The target is a bacterial CopC domain-containing protein. Its site spans a short helix, the neighbouring strands and the loops around them, and the binder is a nanobody (VHH) of 117 residues. Every structure and binding outcome described here is a computational prediction, not a measurement.

Target sequence: MDLRPRTLIATLVIALAAAGTMSAHMAYSKSIPAKDAKLNASPDHLQVWFTQDPEPAVSQISLEGPDGEVSLGKTAVGDEQSLVAEVPATLAPGSYTVKWRSAGDDGHVLRGDFAFSIATAE

Starting nanobody: EVQLVESGGGLVQPGRSLTLSCAASGSSFSDDGYGWYRQAPGKQRELVAAIYEESTSYADSVKGRFTISRDNAKNSIYLQMNSLRPEDTALYYCARFHSDLDGDMYWGQGTQVTVSS

In silico complex, binder last:
């Protein structure tokens, strides 16, 4: 009899316990656009989710494009432990980097980035 | 370059008040965020209060007792500390959260607050 499902469950529980200990600090969870997304259209907002509520006065999103920094709307705390910024301009095709700074309850500042691209129209 | 100079620290008795000031120099004062951090001996530096535009953040341990404010005309940030407790004893640092996220946070040299009977 193969009991591999129980072995996998036990391994997952151990990993989650370790991850729970490490989550004493805030961490990136997911984003819109997703990391390394290849889009066919300009997004109208950026959103980054975290493992704790972002401190609003510390947290900010910025966007770098092919021609330099892109102006965004004011960074706000969104739903489900996220930061949101509006993208008022239509972004040209090319490679983009989203940068973020945030902090959770202890005020420890974290930084990160992720990229996305917008395809050239045919 | 950005410089931050804190002042207003001192030795006070529990229950008393202090006002900390942070004078900022350099360009774009009103575009940036600012905060107060503190570090007690043997502890990690922690956020006390922060302000960016209309948004404020406070540590739970200081809510209702401390108030952060800014004066754009004087390029200054303030921390009003009321009902001080011995646990508030720490070196208090002003910090600047630059609007350009590639830029480092800037820190002052700190001003000591000691609350002792």
């Amino acid at each position: 009899m193969d009991l591999r499902p129980r072995t996998l469950i036990a391994t997952l529980v151990i990993a989650l316990a370790a991850a729970g200990t490490m989550s004493a600090h805030m961490a990136y969870s997911k984003s819109i656009p997703a990391k390394d997304a290849k889009l066919n259209a300009s997004p109208d907002h950026l959103q980054v989710w975290f493992t704790q509520d972002p401190e609003p006065a510390v947290s900010q999103i910025s966007l770098e494009g092919p021609d330099g920094e892109v102006s965004l709307g004011k960074t706000a705390v969104g739903d489900e432990q996220s930061l949101v910024a509006e993208v008022p301009a239509t972004l040209a095709p090319g490679s983009y980097t989203v940068k973020w700074r945030s902090a959770g309850d202890d005020g420890h500042v974290l930084r990160g980035d992720f990229a996305f691209s917008i395809a050239t129209a045919e | 370059e950005v410089q931050l100079v804190e002042s207003g620290g001192g030795l006070v008795q529990p229950g008393r008040s202090l006002t900390l000031s942070c004078a900022a120099s350099g360009s774009s004062f009103s575009d940036d965020g600012y905060g107060w951090y503190r570090q007690a001996p043997g502890k990690q530096r922690e956020l006390v209060a922060a302000i960016y535009e209309e948004s404020t953040s406070y540590a739970d341990s200081v809510k209702g007792r401390f108030t952060i404010s800014r004066d754009n005309a004087k390029n200054s940030i303030y921390l009003q500390m009321n009902s001080l407790r011995p646990e508030d004893t720490a070196l208090y640092y002003c910090a600047r959260f630059h609007s350009d996220l590639d830029g480092d946070m800037y820190w002052g040299q700190g001003t000591q607050v000691t609350v002792s009977s």

Numbering is sequential along each chain, with no antibody scheme applied. At the start, the nanobody's CDR2 lies against target Glu55, Ala57 and Lys74. CDR3 covers target Val58, Val109 and the strands carrying Gln60 and Arg101, while framework Tyr37 and Leu47 meet target Gly107. Each round tests a substitution against the incumbent, the best design so far, and only improvements are carried forward.

S99L: a far worse binder, by prediction. Ser99 in CDR3 only grazes target Gln60, yet with leucine there the nanobody cannot be placed on the target with confidence. A branched, hydrophobic side chain may be awkward beside this polar residue, but without a reliable structure that is conjecture.

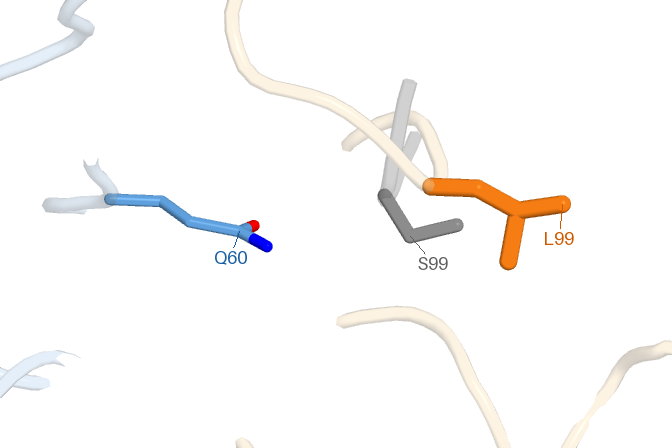
S99L, laid onto the earlier design's pose, with the old side chain in gray, the new one in orange and target Gln60 in blue. These views use one predicted model apiece and draw its polar contacts as dashes; the text follows the consensus of the predictions, so the two can differ.

Looking at I51L, the predicted binding verdict is neutral. Either isomer at this CDR2 position merely brushes target Ala57, and an added contact between binder Tyr52 and target Gln60 brings no evident benefit.

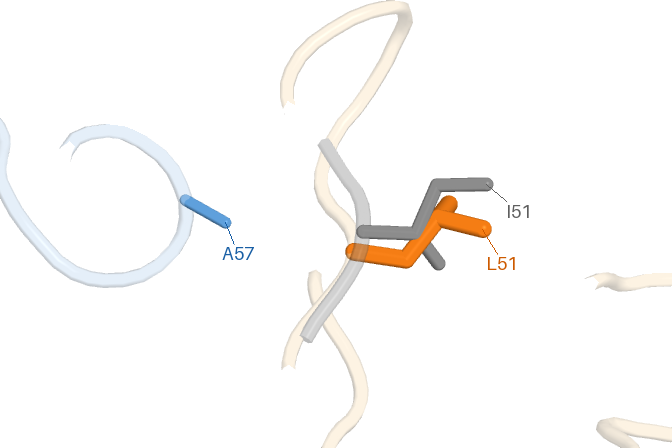
I51L beside target Ala57.

There is reason to expect that Y52N makes binding to the target stronger. Tyr52 in CDR2 rests against target Ala57. Asparagine keeps that contact and adds a hydrogen bond to the alanine's backbone, while binder Glu54 comes against target Lys74. A short amide probably suits the accessible main chain of this helix better than a large ring does. The Y52N design becomes the incumbent.

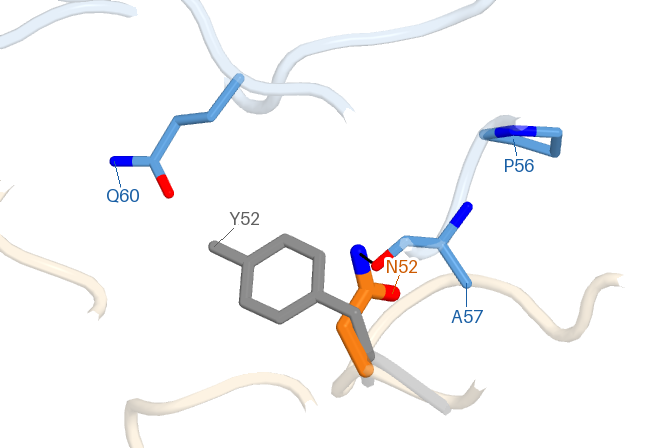
Y52N with target Pro56, Ala57 and Gln60.

F97I is a large loss for predicted binding. Phe97 in CDR3 lies on target Val58 and Val109, whereas isoleucine only skims Val58 and Arg101. Binder Tyr37 also loses its hold on target Gly107, the salt bridge from binder Glu53 to target Lys74 breaks, and binder Asp60 approaches the like-charged target Asp105. The aromatic ring seems to fill a hydrophobic patch and help seat the rest of the interface.

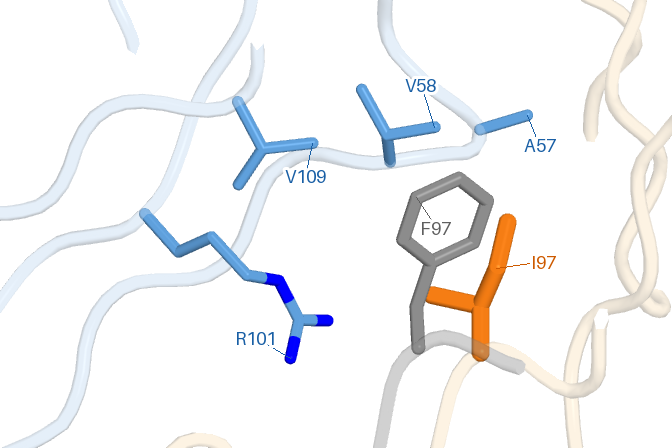
F97I with target Ala57, Val58, Arg101 and Val109.

Predicted affinity for the target after A50M: reduced. Ala50 in CDR2 sits just within reach of target Ala57 and Val58. Methionine presses against target Glu55 and Ala57, but binder Leu47 loses its main-chain hydrogen bond with target Asp106, and binder Glu54 and Ser55 part from target Lys74 and Pro56, respectively. The longer side chain probably wedges its neighbours away.

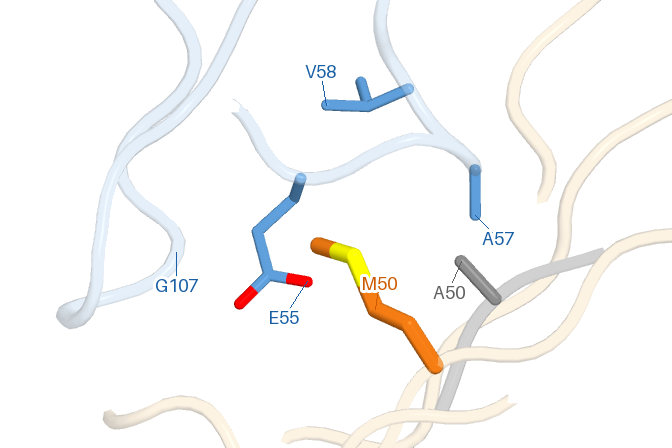
A50M with target Glu55, Ala57, Val58 and Gly107.

The S99A change is neutral for modelled binding. In the incumbent, binder Ser99 hydrogen-bonds to target Gln60 through its backbone. Alanine does the same, so the hydroxyl appears dispensable.

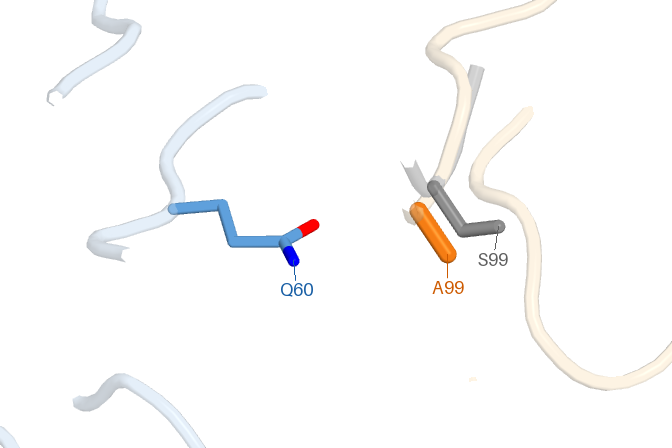
S99A beside target Gln60.

A50S: no change in predicted binding. Where the CDR2 alanine made only marginal contact, serine hydrogen-bonds to target Glu55. However, binder Ser55 and Ser57 lose contacts with target Ala57, binder Glu54 leaves target Lys74, and binder Asp100 nears the similarly acidic target Glu69. The gain and the costs may cancel.

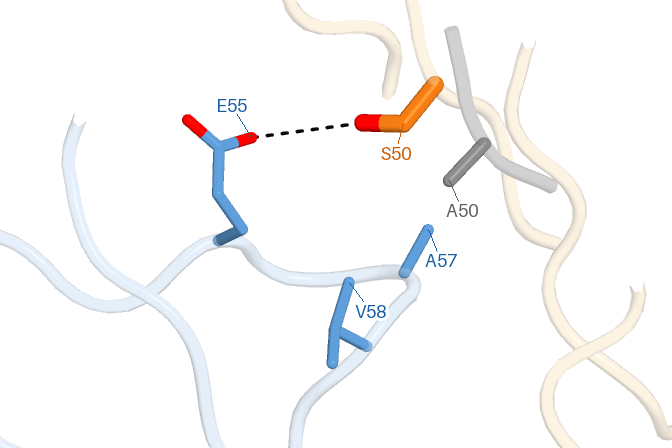
A50S with target Glu55, Ala57 and Val58.

Looking at S57V, the computed binding verdict is strongly unfavorable. Ser57 in CDR2 nestles against target Glu55, hydrogen-bonding to it and to the backbone of target Ala57. The valine variant yields no trustworthy arrangement of the complex, so its contacts are unknown. One possibility is that a side chain branching so near the backbone cannot fit here.

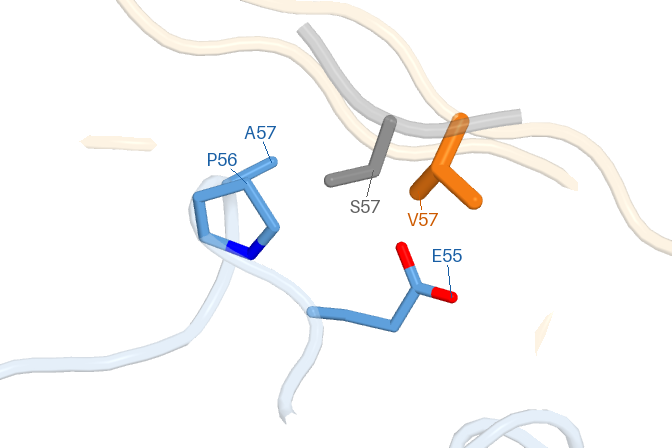
S57V with target Glu55, Pro56 and Ala57.

There is reason to expect that S99Q makes binding neither stronger nor weaker. The backbone hydrogen bond to target Gln60 fades to a glancing contact. In CDR2, Ala50 meets target Glu55 while Glu54 and Ser55 give up contacts. This CDR3 position seems to accept a longer polar side chain without profiting from it.

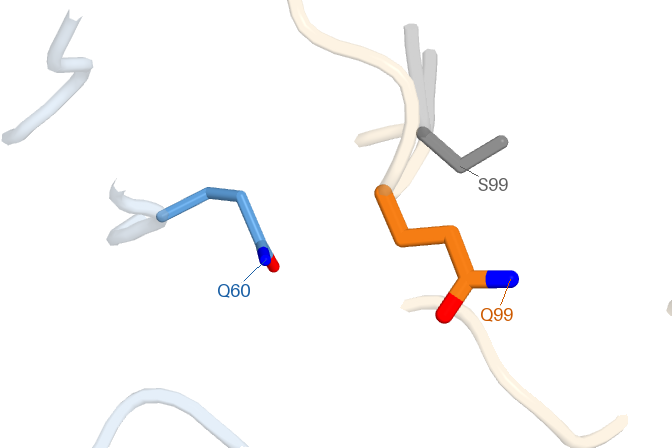
S99Q beside target Gln60.

H98P is a gain for predicted binding. Histidine and proline at this CDR3 position both hydrogen-bond through their backbone to target Arg101, so the contacts do not explain the improvement. The incumbent now carries Y52N/H98P.

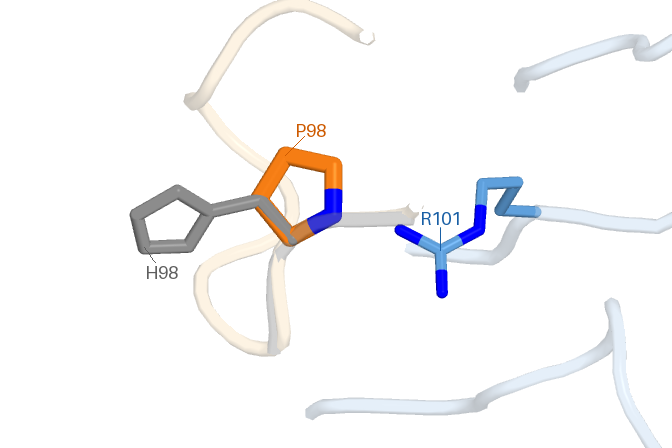
H98P beside target Arg101.

Computed affinity for the target after P98Y: essentially unchanged. Tyrosine keeps the backbone bond to target Arg101. CDR2 shifts somewhat, with Asn52 moving its hydrogen bond from the backbone of target Ala57 to that of Pro56. Since tyrosine serves about as well, proline's rigidity is unlikely to be essential.

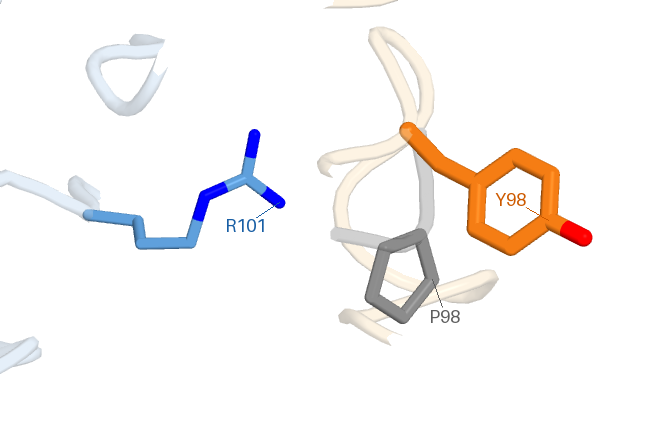
P98Y beside target Arg101.

The S57G change is predicted to be neutral for binding. Glycine gives up the serine's hydrogen bonds and hardly reaches target Glu55. Binder Ala50 replaces Leu47 against that glutamate, and binder Asn52 and Ser55 lose contacts with target Ala57. That these losses are tolerated suggests valine's trouble lies in its bulk more than in the missing hydroxyl.

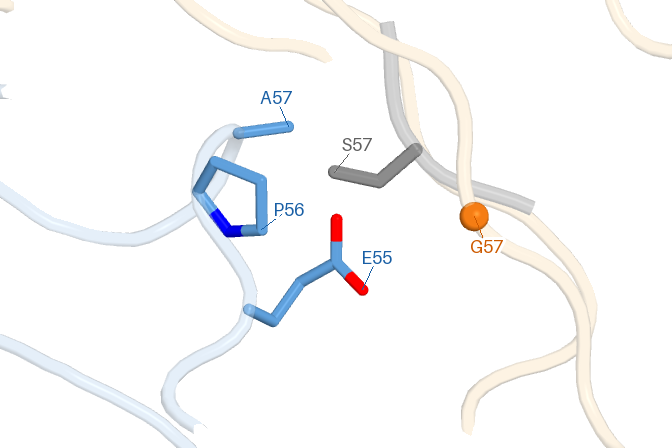
S57G with target Glu55, Pro56 and Ala57.

P98Q: no change in expected binding. Glutamine also preserves the main-chain bond to target Arg101. With such different side chains performing alike, the earlier gain at this position may owe more to removing histidine than to adding proline.

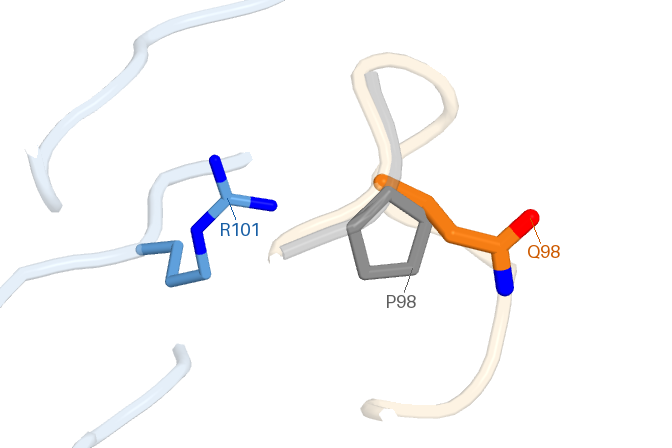
P98Q beside target Arg101.

Looking at S99A, now next to binder Pro98, the predicted verdict is again neutral. This time alanine loses the backbone hydrogen bond and stays only in light contact with target Gln60, which suggests that the bond itself contributes little.

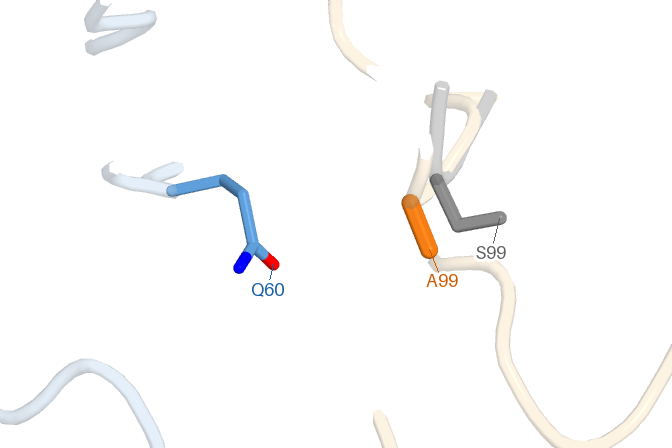
S99A with target Gln60.

There is reason to expect that I51Y makes binding weaker. Like isoleucine, tyrosine scarcely meets target Ala57, but its CDR2 neighbours change. Binder Asn52 gains a hydrogen bond to the backbone of target Pro56, while binder Ser55 and Ser57 lose contacts with target Ala57, and Ser57 no longer lies against target Glu55. The large ring probably acts indirectly, by disturbing the loop.

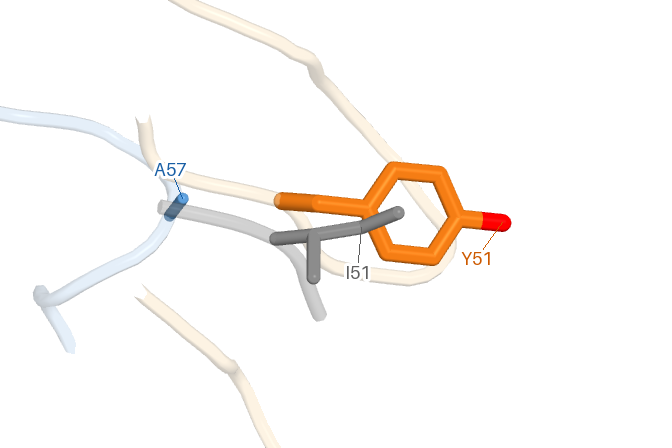
I51Y beside target Ala57.

S57K is a large loss for modelled binding. Lysine trades the serine's hydrogen bonds for a salt bridge with target Glu55. Around it, binder Asn52 switches backbone partners, and binder Glu54 and Ser55 come away from target Lys74 and Pro56. Together with the valine and glycine rounds, this points to a cramped position where a complementary charge cannot make up for extra size.

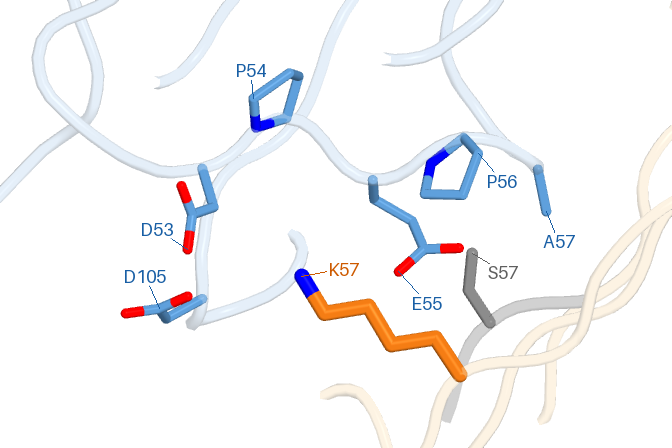
S57K with nearby target residues, including Glu55, Pro56, Ala57 and Asp105.

Predicted affinity for the target after M105D: improved. Met105 in CDR3 leans on target Val109, whereas aspartate forms salt bridges with target Arg101 and Arg111. Binder Phe97 picks up contact with Val109, so the valine stays covered, and CDR2 exchanges some contacts for others. Pairing an acid with this basic patch is the likely source of the gain. The incumbent becomes Y52N/H98P/M105D.

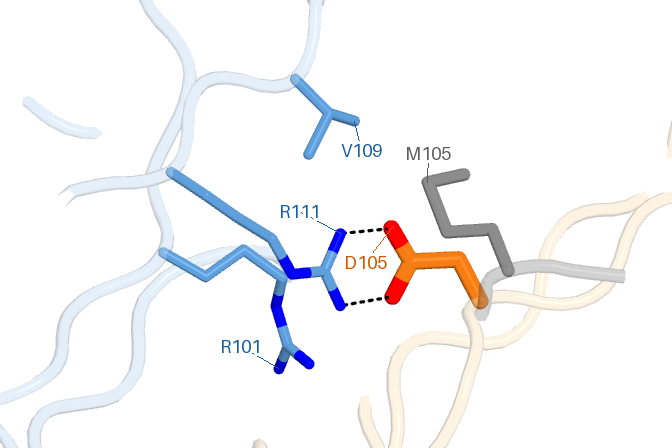
M105D with target Arg101, Val109 and Arg111.

The G33I change is predicted to hurt binding badly. Gly33 in CDR1 lies at the edge of contact with target Ala57, and isoleucine pushes against both Ala57 and Val58. CDR2 contacts rearrange, and binder Leu101 loses touch with target Ile61. Added bulk over the helix may keep CDR3 from settling on the strands, or CDR1 may need glycine's backbone freedom.

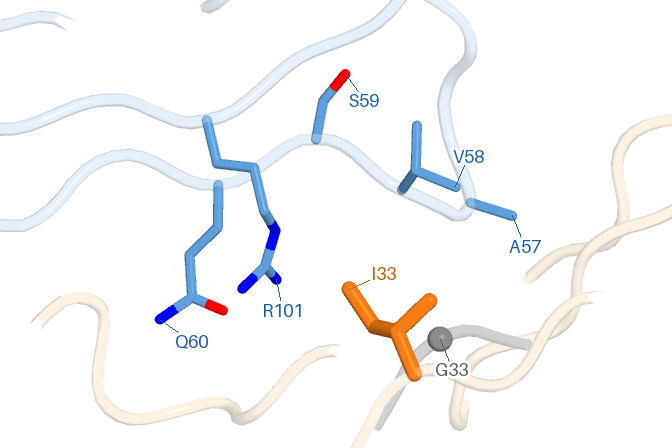
G33I with target Ala57, Val58, Ser59, Gln60 and Arg101.

The best design overall is Y52N/H98P/M105D, which is predicted to bind far better than the starting nanobody.

Final sequence: EVQLVESGGGLVQPGRSLTLSCAASGSSFSDDGYGWYRQAPGKQRELVAAINEESTSYADSVKGRFTISRDNAKNSIYLQMNSLRPEDTALYYCARFPSDLDGDDYWGQGTQVTVSS

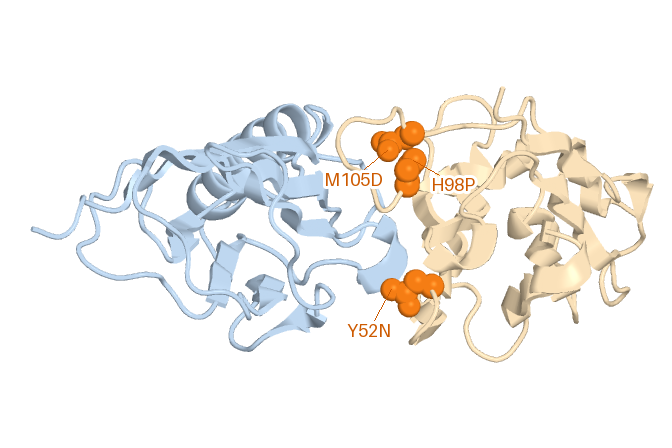
The final complex, with the target in pale blue, the binder in pale orange and the side chains changed by Y52N/H98P/M105D as orange spheres.

Against this target, the predictions favor an aromatic residue at binder position 97 over target Val58 and Val109, an acid at 105 facing target Arg101 and Arg111, and a short amide at 52 that reaches the helix backbone. Binder position 98 bonds through its main chain, with proline, tyrosine or glutamine apparently preferable to histidine. Position 99 accepts serine, alanine or glutamine.

The rest of the interface rests on residues that no round varies, so their preferences are untested. Binder Leu101 spreads across the target strands, Asp102 pairs with target Lys99, Glu53 and Glu54 pair with target Lys74, and framework Tyr37 and Leu47 hold the target loop at Gly107.

Around target Glu55 and the helix, the predictions favor keeping the binder small: glycine at 33, alanine or serine at 50, and serine or glycine at 57. Larger residues at these positions are best avoided even when they add packing or a salt bridge, as are tyrosine at 51, isoleucine at 97 and leucine at 99.